Swapping residues in a minibinder against a Kutzneria toxin deaminase

The target is the nucleic acid/nucleotide deaminase of a polymorphic system toxin from Kutzneria.

Target sequence, possibly a single domain: MSTSEPSRPPWARDAVWAAEVGKEIDPATTDPRTHVTTGIVFDDDGFRFDELVISGEHSEWFVKADAYLREHLTSPAVRKPRLTAVPVASHVEVQLAMLMREFNIKHLTVVINHDSICSGFLSCPRAVAAILPRGSALTVWTRGAGLPSVLEGRRR

Starting minibinder: SAEIEAEVRRAFANAGDRLRLYDAVMNIMSQHDDPEEVARTYVEVSKEHPEFPATPEEGREVLDQYLDFKRNF

Predicted starting complex, target first:
């Protein structure tokens, strides 16, 4: 069982640190049908969250993020049966953004076991920007990355 | 179009669940000028995939969600 160890402050976290942290999570499967992303989360004081964040539809943070994205960013004039959820809401980055918003956390760092941040039209950067207020940010280290991705909030 | 059909077929082949399938279909919509054609193709190809059946109404709902998101994001 891993003991909590003070880690480096955000400005001292580098690719070597991220790689060492990432050794604690199994590599994501290459099968797109079963891929599940796992993240280890750190605050600015260097303390690690006790629980991993895992992608999927069964997290309360998925439910909250889905509701937020549909309710606050979808035109009120559009009324549709709710047969589908917003796919990006299941991602670790978006779940963390919703957690950060609810608890008014200005910055977190997450190390994930996937080699890329989700991209395309319904990308994690766009969803995180819509959820987090301006002045908040999520720093993401993907597997094998030499540099982190910083997902900044833009909500007023 | 043959390009859209090939992309949609690949989305069905790689989907592990319906949410991932919708994500892939909306991404295809973003890469083409005619998202309605993508929605129609999605419904048509679904007929070959009993694990992910889709009605025309489900095709319309995916399209409407894409368009709403595009307008608001």
């Amino acid at each position: 069982m891993s003991t909590s160890e003070p880690s480096r402050p955000p400005w001292a976290r580098d690719a070597v640190w991220a790689a060492e942290v990432g050794k604690e999570i199994d590599p994501a499967t290459t099968d797109p049908r079963t891929h599940v992303t796992t993240g280890i989360v750190f605050d600015d004081d260097g303390f690690r969250f006790d629980e991993l964040v895992i992608s999927g539809e069964h997290s309360e943070w998925f439910v909250k993020a889905d509701a937020y994205l549909r309710e606050h960013l979808t035109s009120p004039a559009v009324r549709k049966p709710r047969l589908t959820a917003v796919p990006v809401a299941s991602h670790v980055e978006v779940q963390l953004a919703m957690l950060m918003r609810e608890f008014n956390i200005k910055h977190l760092t997450v190390v994930i076991n996937h080699d890329s941040i989700c991209s395309g039209f319904l990308s994690c950067p766009r969803a995180v920007a819509a959820i987090l207020p301006r002045g908040s940010a999520l720093t993401v280290w993907t597997r094998g990355a030499g540099l982190p991705s910083v997902l900044e909030g833009r909500r007023r | 179009s043959a390009e859209i059909e090939a992309e949609v077929r690949r989305a069905f082949a790689n989907a592990g669940d319906r949410l991932r399938l919708y994500d892939a279909v909306m991404n295809i919509m973003s890469q083409h000028d005619d998202p309605e054609e993508v929605a129609r193709t999605y419904v048509e190809v679904s007929k070959e995939h009993p694990e992910f059946p889709a009605t025309p109404e489900e095709g319309r709902e995916v399209l409407d969600q894409y368009l709403d998101f595009k307008r608001n994001f």

All structures and binding outcomes here come from computational predictions, and none has been measured.

Round 1 tries F69W on helix 4 of the binder and gives a poorer predicted binder than the starting design, which stays as the reference, meaning the best design so far. Tryptophan keeps the position aromatic but needs more room. Neither version settles into a reliable position on the target, so crowding is only a guess.

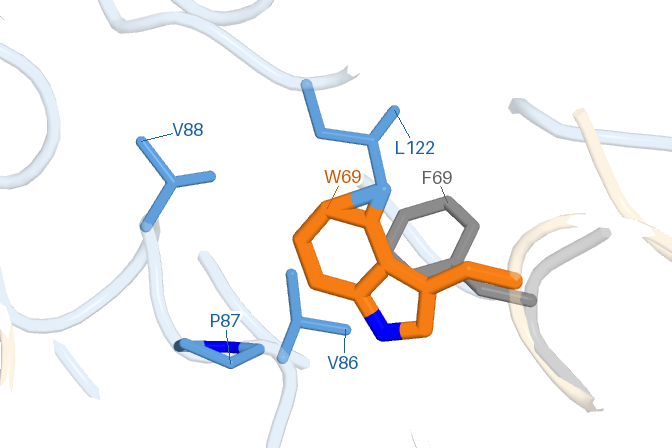
Binder swap F69W near target V86, P87, V88 and L122, with the old binder laid onto the new pose, the old side chain gray, the new one orange and target residues blue. Only one of the repeated predictions is pictured each time, with dashes for its possible hydrogen bonds; the discussion ignores those that don't recur across predictions.

Round 2 makes Y66W, about a turn earlier on the same helix, and the swap is predicted to be harmful. It gives up the tyrosine hydroxyl for a larger double ring. With the docking uncertain both before and after, no particular contact can be blamed.

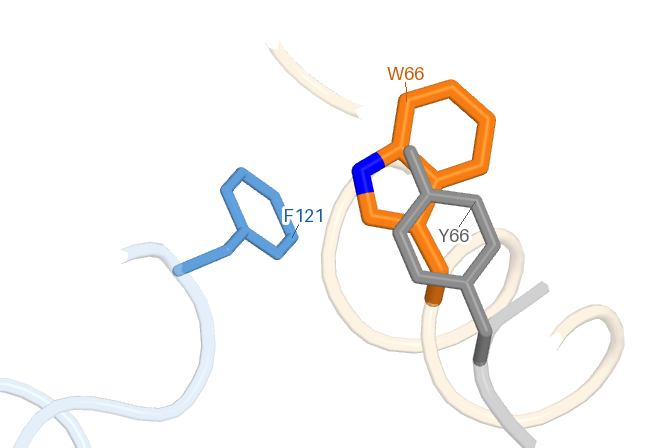
Binder swap Y66W beside target F121.

In round 3, D68Y on helix 4 is expected to make a weaker binder. A short, negatively charged side chain becomes a bulky neutral one, so size and charge change together. The models are too unsettled to show which matters, and the aspartate stays.

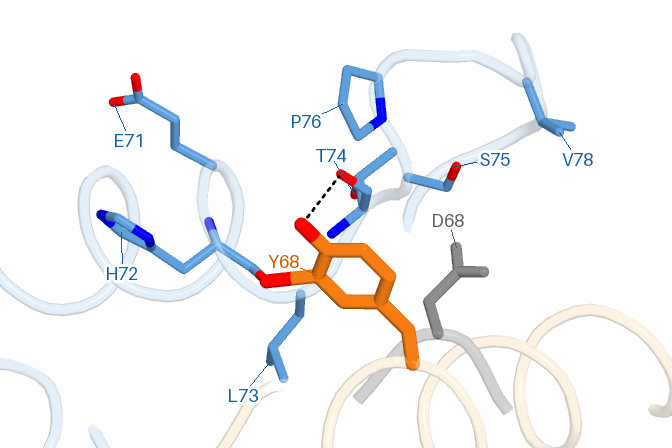
Binder swap D68Y with target residues E71 through P76 and V78.

Round 4 puts F73L in the loop at the binder's C-terminal end, and the result is a poorer predicted binder. Leucine is still hydrophobic but lacks the broad, flat face of phenylalanine. The ring may be useful here, though there is no trustworthy placement to confirm it.

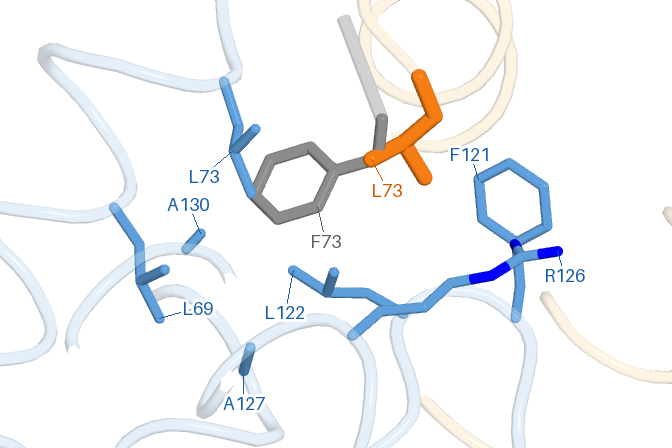
Binder swap F73L among target L69, L73, F121, L122, R126 and A130.

Round 5 moves to helix 2 with R20Q, which is predicted to be harmless, leaving things about level. The arginine version has no dependable contacts to compare, while the glutamine just grazes target P32 and H35. Glutamine drops the positive charge but can still donate hydrogen bonds, which hints that the charge is dispensable at this stage. Without a gain, the swap is not carried forward.

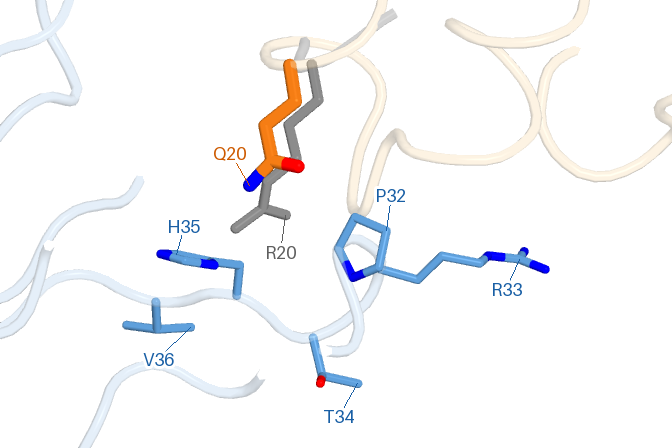
Binder swap R20Q next to target P32, R33, T34, H35 and V36.

Round 6 combines Q65N + Y66V on helix 4, and the pair is expected to bind more weakly than the reference. One swap shortens an amide side chain and the other replaces a ring with a small branched group. Asparagine and valine are both relatively poor helix formers, which could contribute, but the complex is uncertain and the two effects cannot be separated.

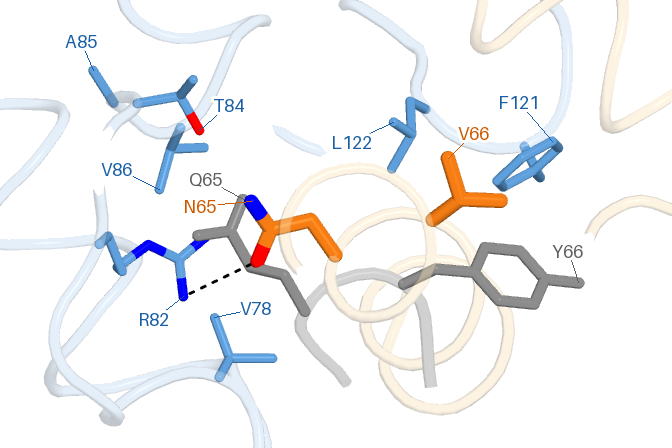
Binder swaps Q65N + Y66V with target T84, A85, V86, F121 and L122.

Round 7 pairs a helix 2 swap with one on helix 4, N27L + F69Y, and yields a poorer predicted binder. Position 27 loses its hydrogen-bonding amide, while the ring at 69 gains a hydroxyl that would need a partner if buried. No reliable binding arrangement emerges to tell which change is responsible.

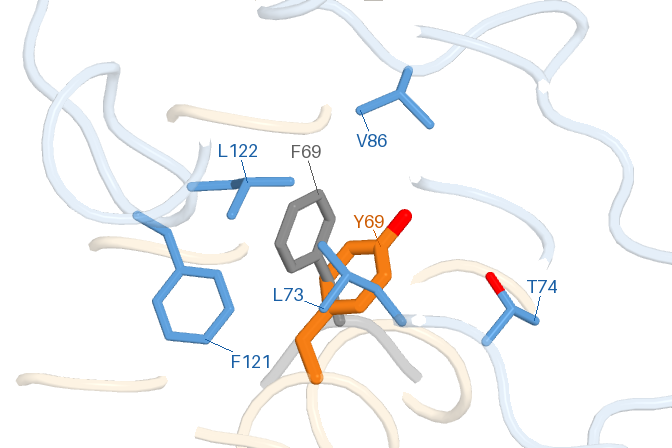
Binder swap F69Y near target L73, T74, V86, F121 and L122.

E61V, on helix 4, is the swap in round 8, and it is predicted to be harmful. Glutamate suits a helix and can reach out to accept hydrogen bonds, whereas valine is short, nonpolar and branched close to the backbone. Either difference might matter, but the models supply no firm contacts to decide.

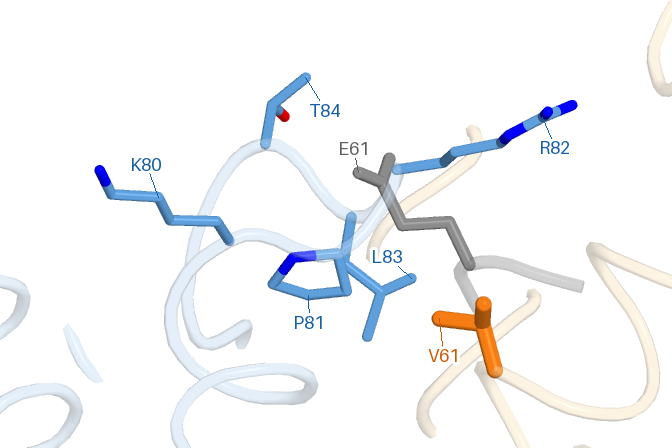
Binder swap E61V alongside target K80, P81, R82, L83 and T84.

Round 9 tests D64N, also on helix 4, and a weaker binder is expected. The side chain keeps nearly the same shape and loses its negative charge. The placement remains unresolved, so contacts do not explain the result.

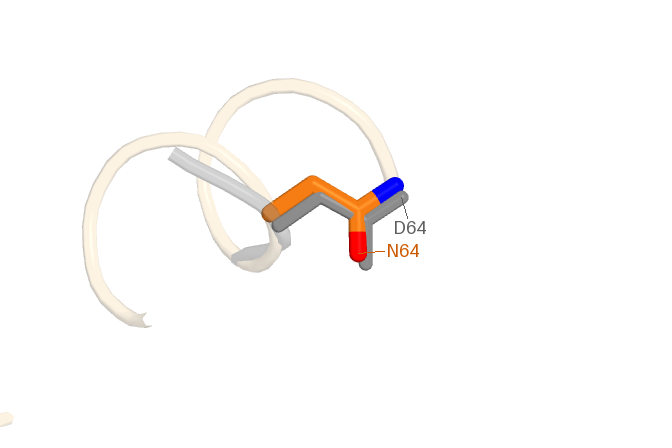
Binder swap D64N, with the old binder laid onto the new pose and no target residue near enough to draw.

With Q65Y in round 10, the design is a poorer predicted binder. A flexible amide on helix 4 becomes a large, rigid ring, again without a credible docking. Both this and the earlier pair containing Q65N would fit a preference for glutamine here, although only this round tests the position alone.

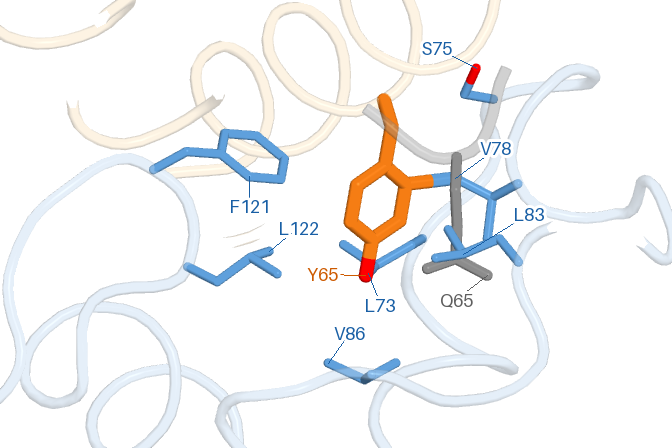
Binder swap Q65Y among target L73, S75, V78, L83, V86, F121 and L122.

Round 11 makes D23E on helix 2, and the swap is predicted to be helpful. The aspartate design could not be placed with confidence, but the glutamate design can, with binder E23 resting against target P87 and hydrogen bonding to target H91. The charge is the same and the side chain is one methylene longer, so added reach is a plausible reason. Glutamate's greater preference for helices may help too. D23E becomes the reference.

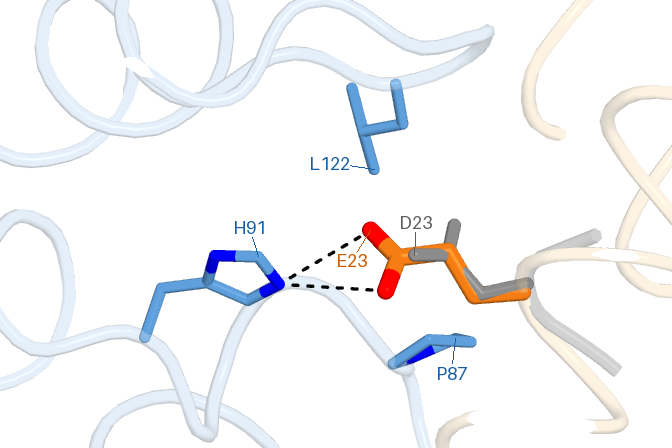
Binder swap D23E with target P87, H91 and L122.

Round 12 adds L19H on helix 2, which is expected to give a weaker binder than the new reference. The leucine lies against target E57, F62, A85 and P87. Histidine keeps touching target E57 and P87 and makes hydrogen bonds to E57, S90 and the P87 backbone, but lets go of F62 and A85. Elsewhere, binder D68 picks up contact with target T74, and a close approach of like charges between binder D17 and target E57 disappears. Those changes sound attractive, yet the lost hydrophobic packing apparently matters more. A polar group must shed water to enter an interface, so new hydrogen bonds do not automatically pay off. L19 stays.

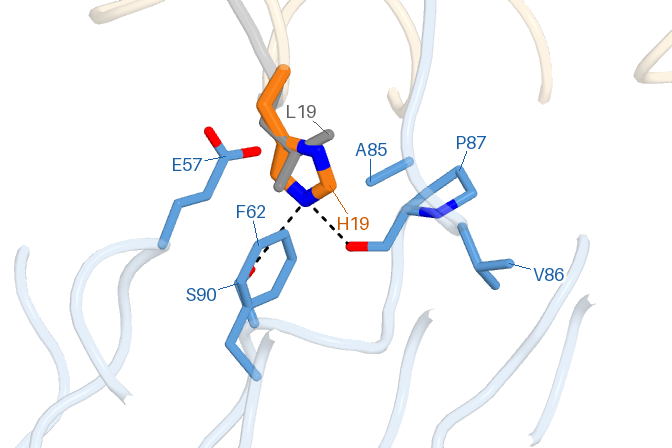
Binder swap L19H among target E57, F62, A85, P87 and S90.

Round 13 brings Y22Q + F69I, and together they make a better predicted binder. On helix 2, the tyrosine only leaned on target T84, whereas glutamine both touches it and hydrogen bonds to it. On helix 4, the phenylalanine contacted target L73, V86, F121 and L122, and the smaller isoleucine keeps F121 and L122. Binder R20 also trades a hydrogen bond to the target H35 backbone for one to target S90, and binder E61 loses contact with target P81.

A polar partner may suit the threonine, and a compact hydrophobic residue at binder position 69 would fit with the poorer predictions for designs carrying tryptophan or tyrosine there. Neither swap is tested alone, so the credit belongs to the pair. Both join D23E in the reference.

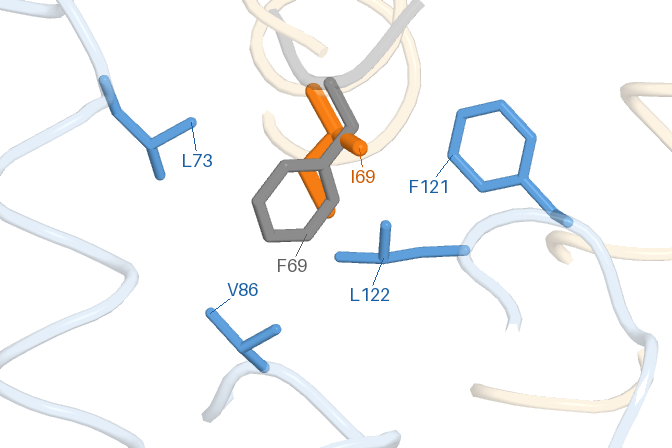
Binder swap F69I near target L73, V86, F121 and L122.

In round 14, Q22N + E58S is predicted to be harmful. The shorter asparagine loses the hydrogen bond to target T84 and only brushes that residue. On helix 4, the glutamate at 58 lay against target L83, while serine makes no lasting contact with the target. Binder E61 also loses its hydrogen bond to the L83 backbone. Both new side chains seem too short for their partners, though the loss cannot be divided between them, and neither is kept.

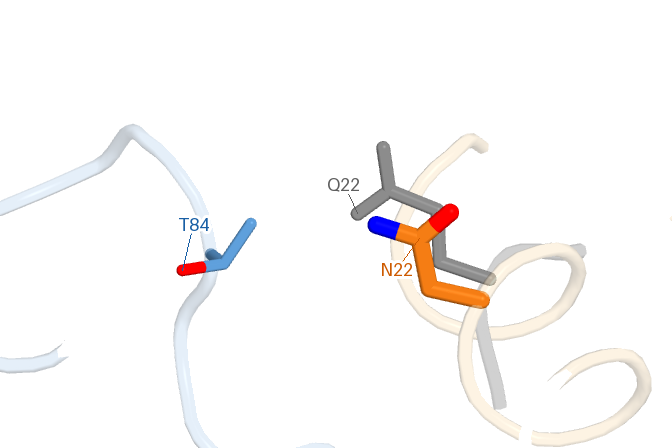
Binder swap Q22N beside target T84.

Round 15 tries D68E on helix 4, and the expected result is a weaker binder. Aspartate fits against target L73 and S75 and hydrogen bonds to the backbone of T74 and S75. Glutamate is left simply touching T74. The same extra methylene that was favored at binder position 23 probably carries the carboxylate past its partners here, since backbone groups have little freedom to follow it. The reference keeps D68.

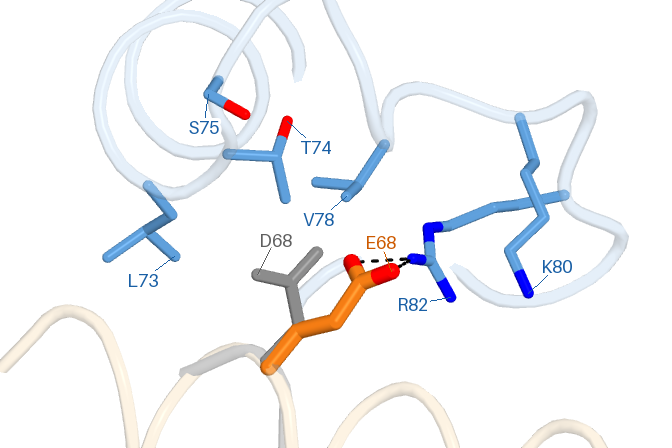
Binder swap D68E with target L73, T74, S75, V78, K80 and R82.

K70T, toward the end of helix 4, gives a poorer predicted binder in round 16. The lysine lies against target F121, which threonine hardly reaches. Lysine is easy to think of as just a charge, but its long hydrocarbon stem can cover an aromatic ring. Losing that cover is a likely cost, and the swap is dropped.

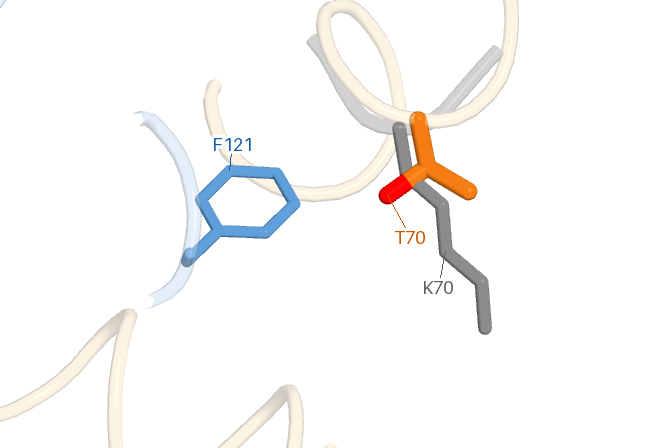
Binder swap K70T beside target F121.

Round 17 makes E58I on helix 4, and this is expected to be a much stronger binder. Both side chains contact target L83, so the partner is unchanged, but isoleucine offers the leucine a fully nonpolar surface with no charge to bury. That reading also fits round 14, where the small, polar serine lost the contact.

Helix 2 adjusts as well. Binder Q22 shifts its hydrogen bond from target T84 to the A85 backbone and gains contact with target P87, while binder R20 leaves target S90 and returns to the H35 backbone. Some of the gain may therefore come from a change in how the whole binder sits. E58I enters the reference.

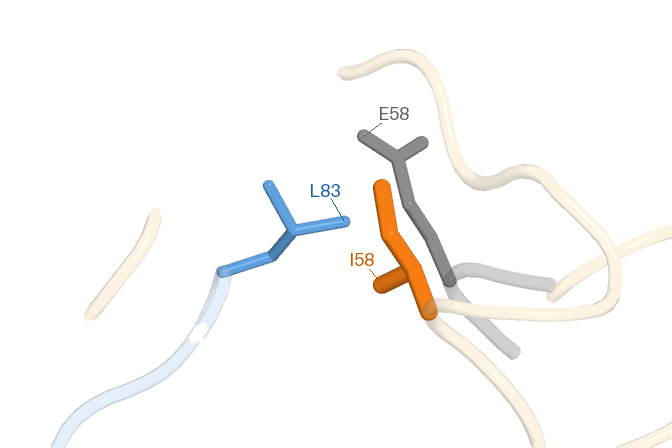
Binder swap E58I beside target L83.

Round 18 places G16V in the loop leading into helix 2, and it is predicted to be very harmful. Glycine and valine both only skim target R33, so the local contact explains little. The losses appear farther away: binder R20 gives up its hydrogen bond to the target H35 backbone, binder E61 stops pressing against target T84, and binder Q65 loses its hydrogen bond to that threonine. Glycine allows backbone angles that valine does not, so the swap may distort the loop and shift the helices. G16 is retained.

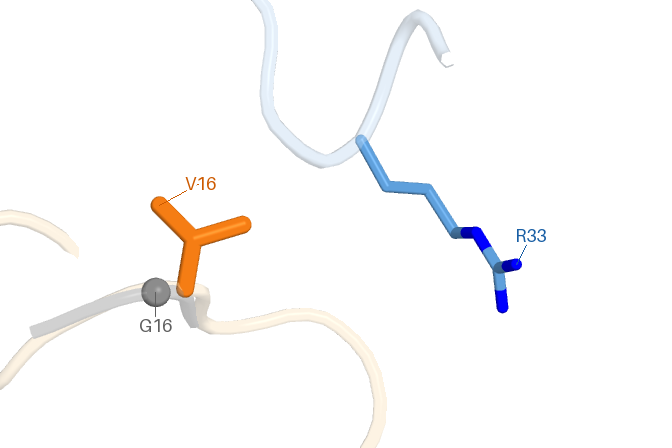
Binder swap G16V near target R33.

Round 19 tests L19R + N72L, on helices 2 and 4, and produces a far poorer predicted binder. In the reference, L19 sits against target E57, F62 and A85, while N72 has only glancing contact with target H72, L73 and T74. After the swaps, the binder can no longer be placed reliably. Arginine might look like a natural partner for target E57, but a long charged group could disrupt the neighboring hydrophobic packing. That would agree with the L19H result, although a contribution from N72L cannot be excluded. Both swaps are discarded.

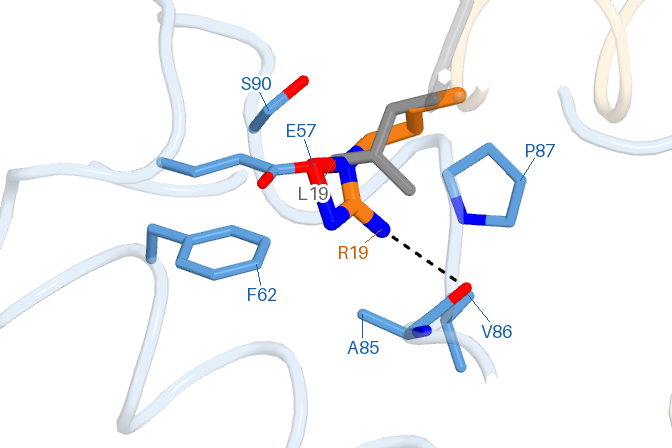
Binder swap L19R among target E57, F62, A85, V86, P87 and S90.

The best design overall is the reference from round 17, carrying Y22Q + D23E + E58I + F69I. It is a far better predicted binder than the start, and its interface is modelled with confidence.

Final sequence: SAEIEAEVRRAFANAGDRLRLQEAVMNIMSQHDDPEEVARTYVEVSKEHPEFPATPEIGREVLDQYLDIKRNF

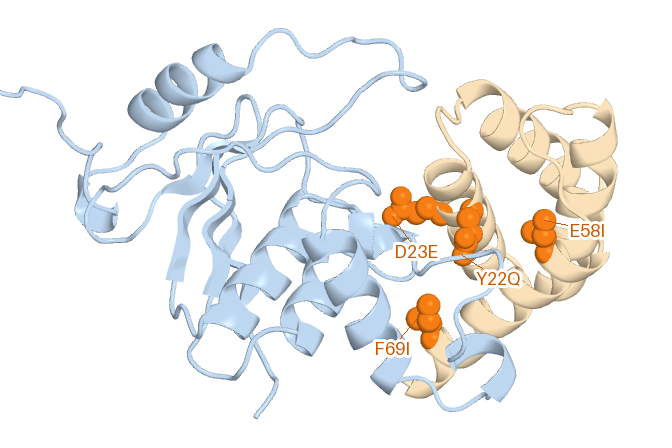
The whole final complex, with the target pale blue, the binder pale orange and the side chains that differ from the start as orange spheres.

For this target, the predictions favor a binder that uses helices 2 and 4 to cover exposed hydrophobic residues while hydrogen bonding to nearby loop backbones. On helix 2, that means leucine at 19 against target E57, F62 and A85, and glutamate at 23, long enough to lie on target P87 and reach H91. Glutamine at 22, favored as part of a pair, touches target T84 and P87 and bonds to the A85 backbone. Binder R20 bonds to the backbone of target P32, R33 and H35, though its replacement was tolerated in the starting design.

On helix 4, the predictions favor a hydrophobic residue such as isoleucine at 58 against target L83. Beside it, binder E57 forms a salt bridge with target R82, and the polar side chains of binder E61 and Q65 hydrogen bond along target L83 to A85. Position 68 suits a short aspartate aimed at the backbone of target T74 and S75. A compact isoleucine at 69 meets target L73, F121 and L122, and the ring of the terminal binder F73 rests among target L69, H72, L73, L122 and A130. Target F121 is a hub, also covered by binder M26, S30, Y66 and K70, with binder N27 bonding to its backbone. Some of these binder positions, namely 26, 30 and 57, were never varied, so their roles rest on the modelled contacts alone.

The predictions argue against putting polar or charged residues at binder position 19, enlarging the rings at 66 or 69, lengthening the side chain at 68, and shortening those at 61 or 70. They also favor keeping the glutamine at 65, the aromatic ring at 73 and especially the loop glycine at 16, even though it hardly meets the target.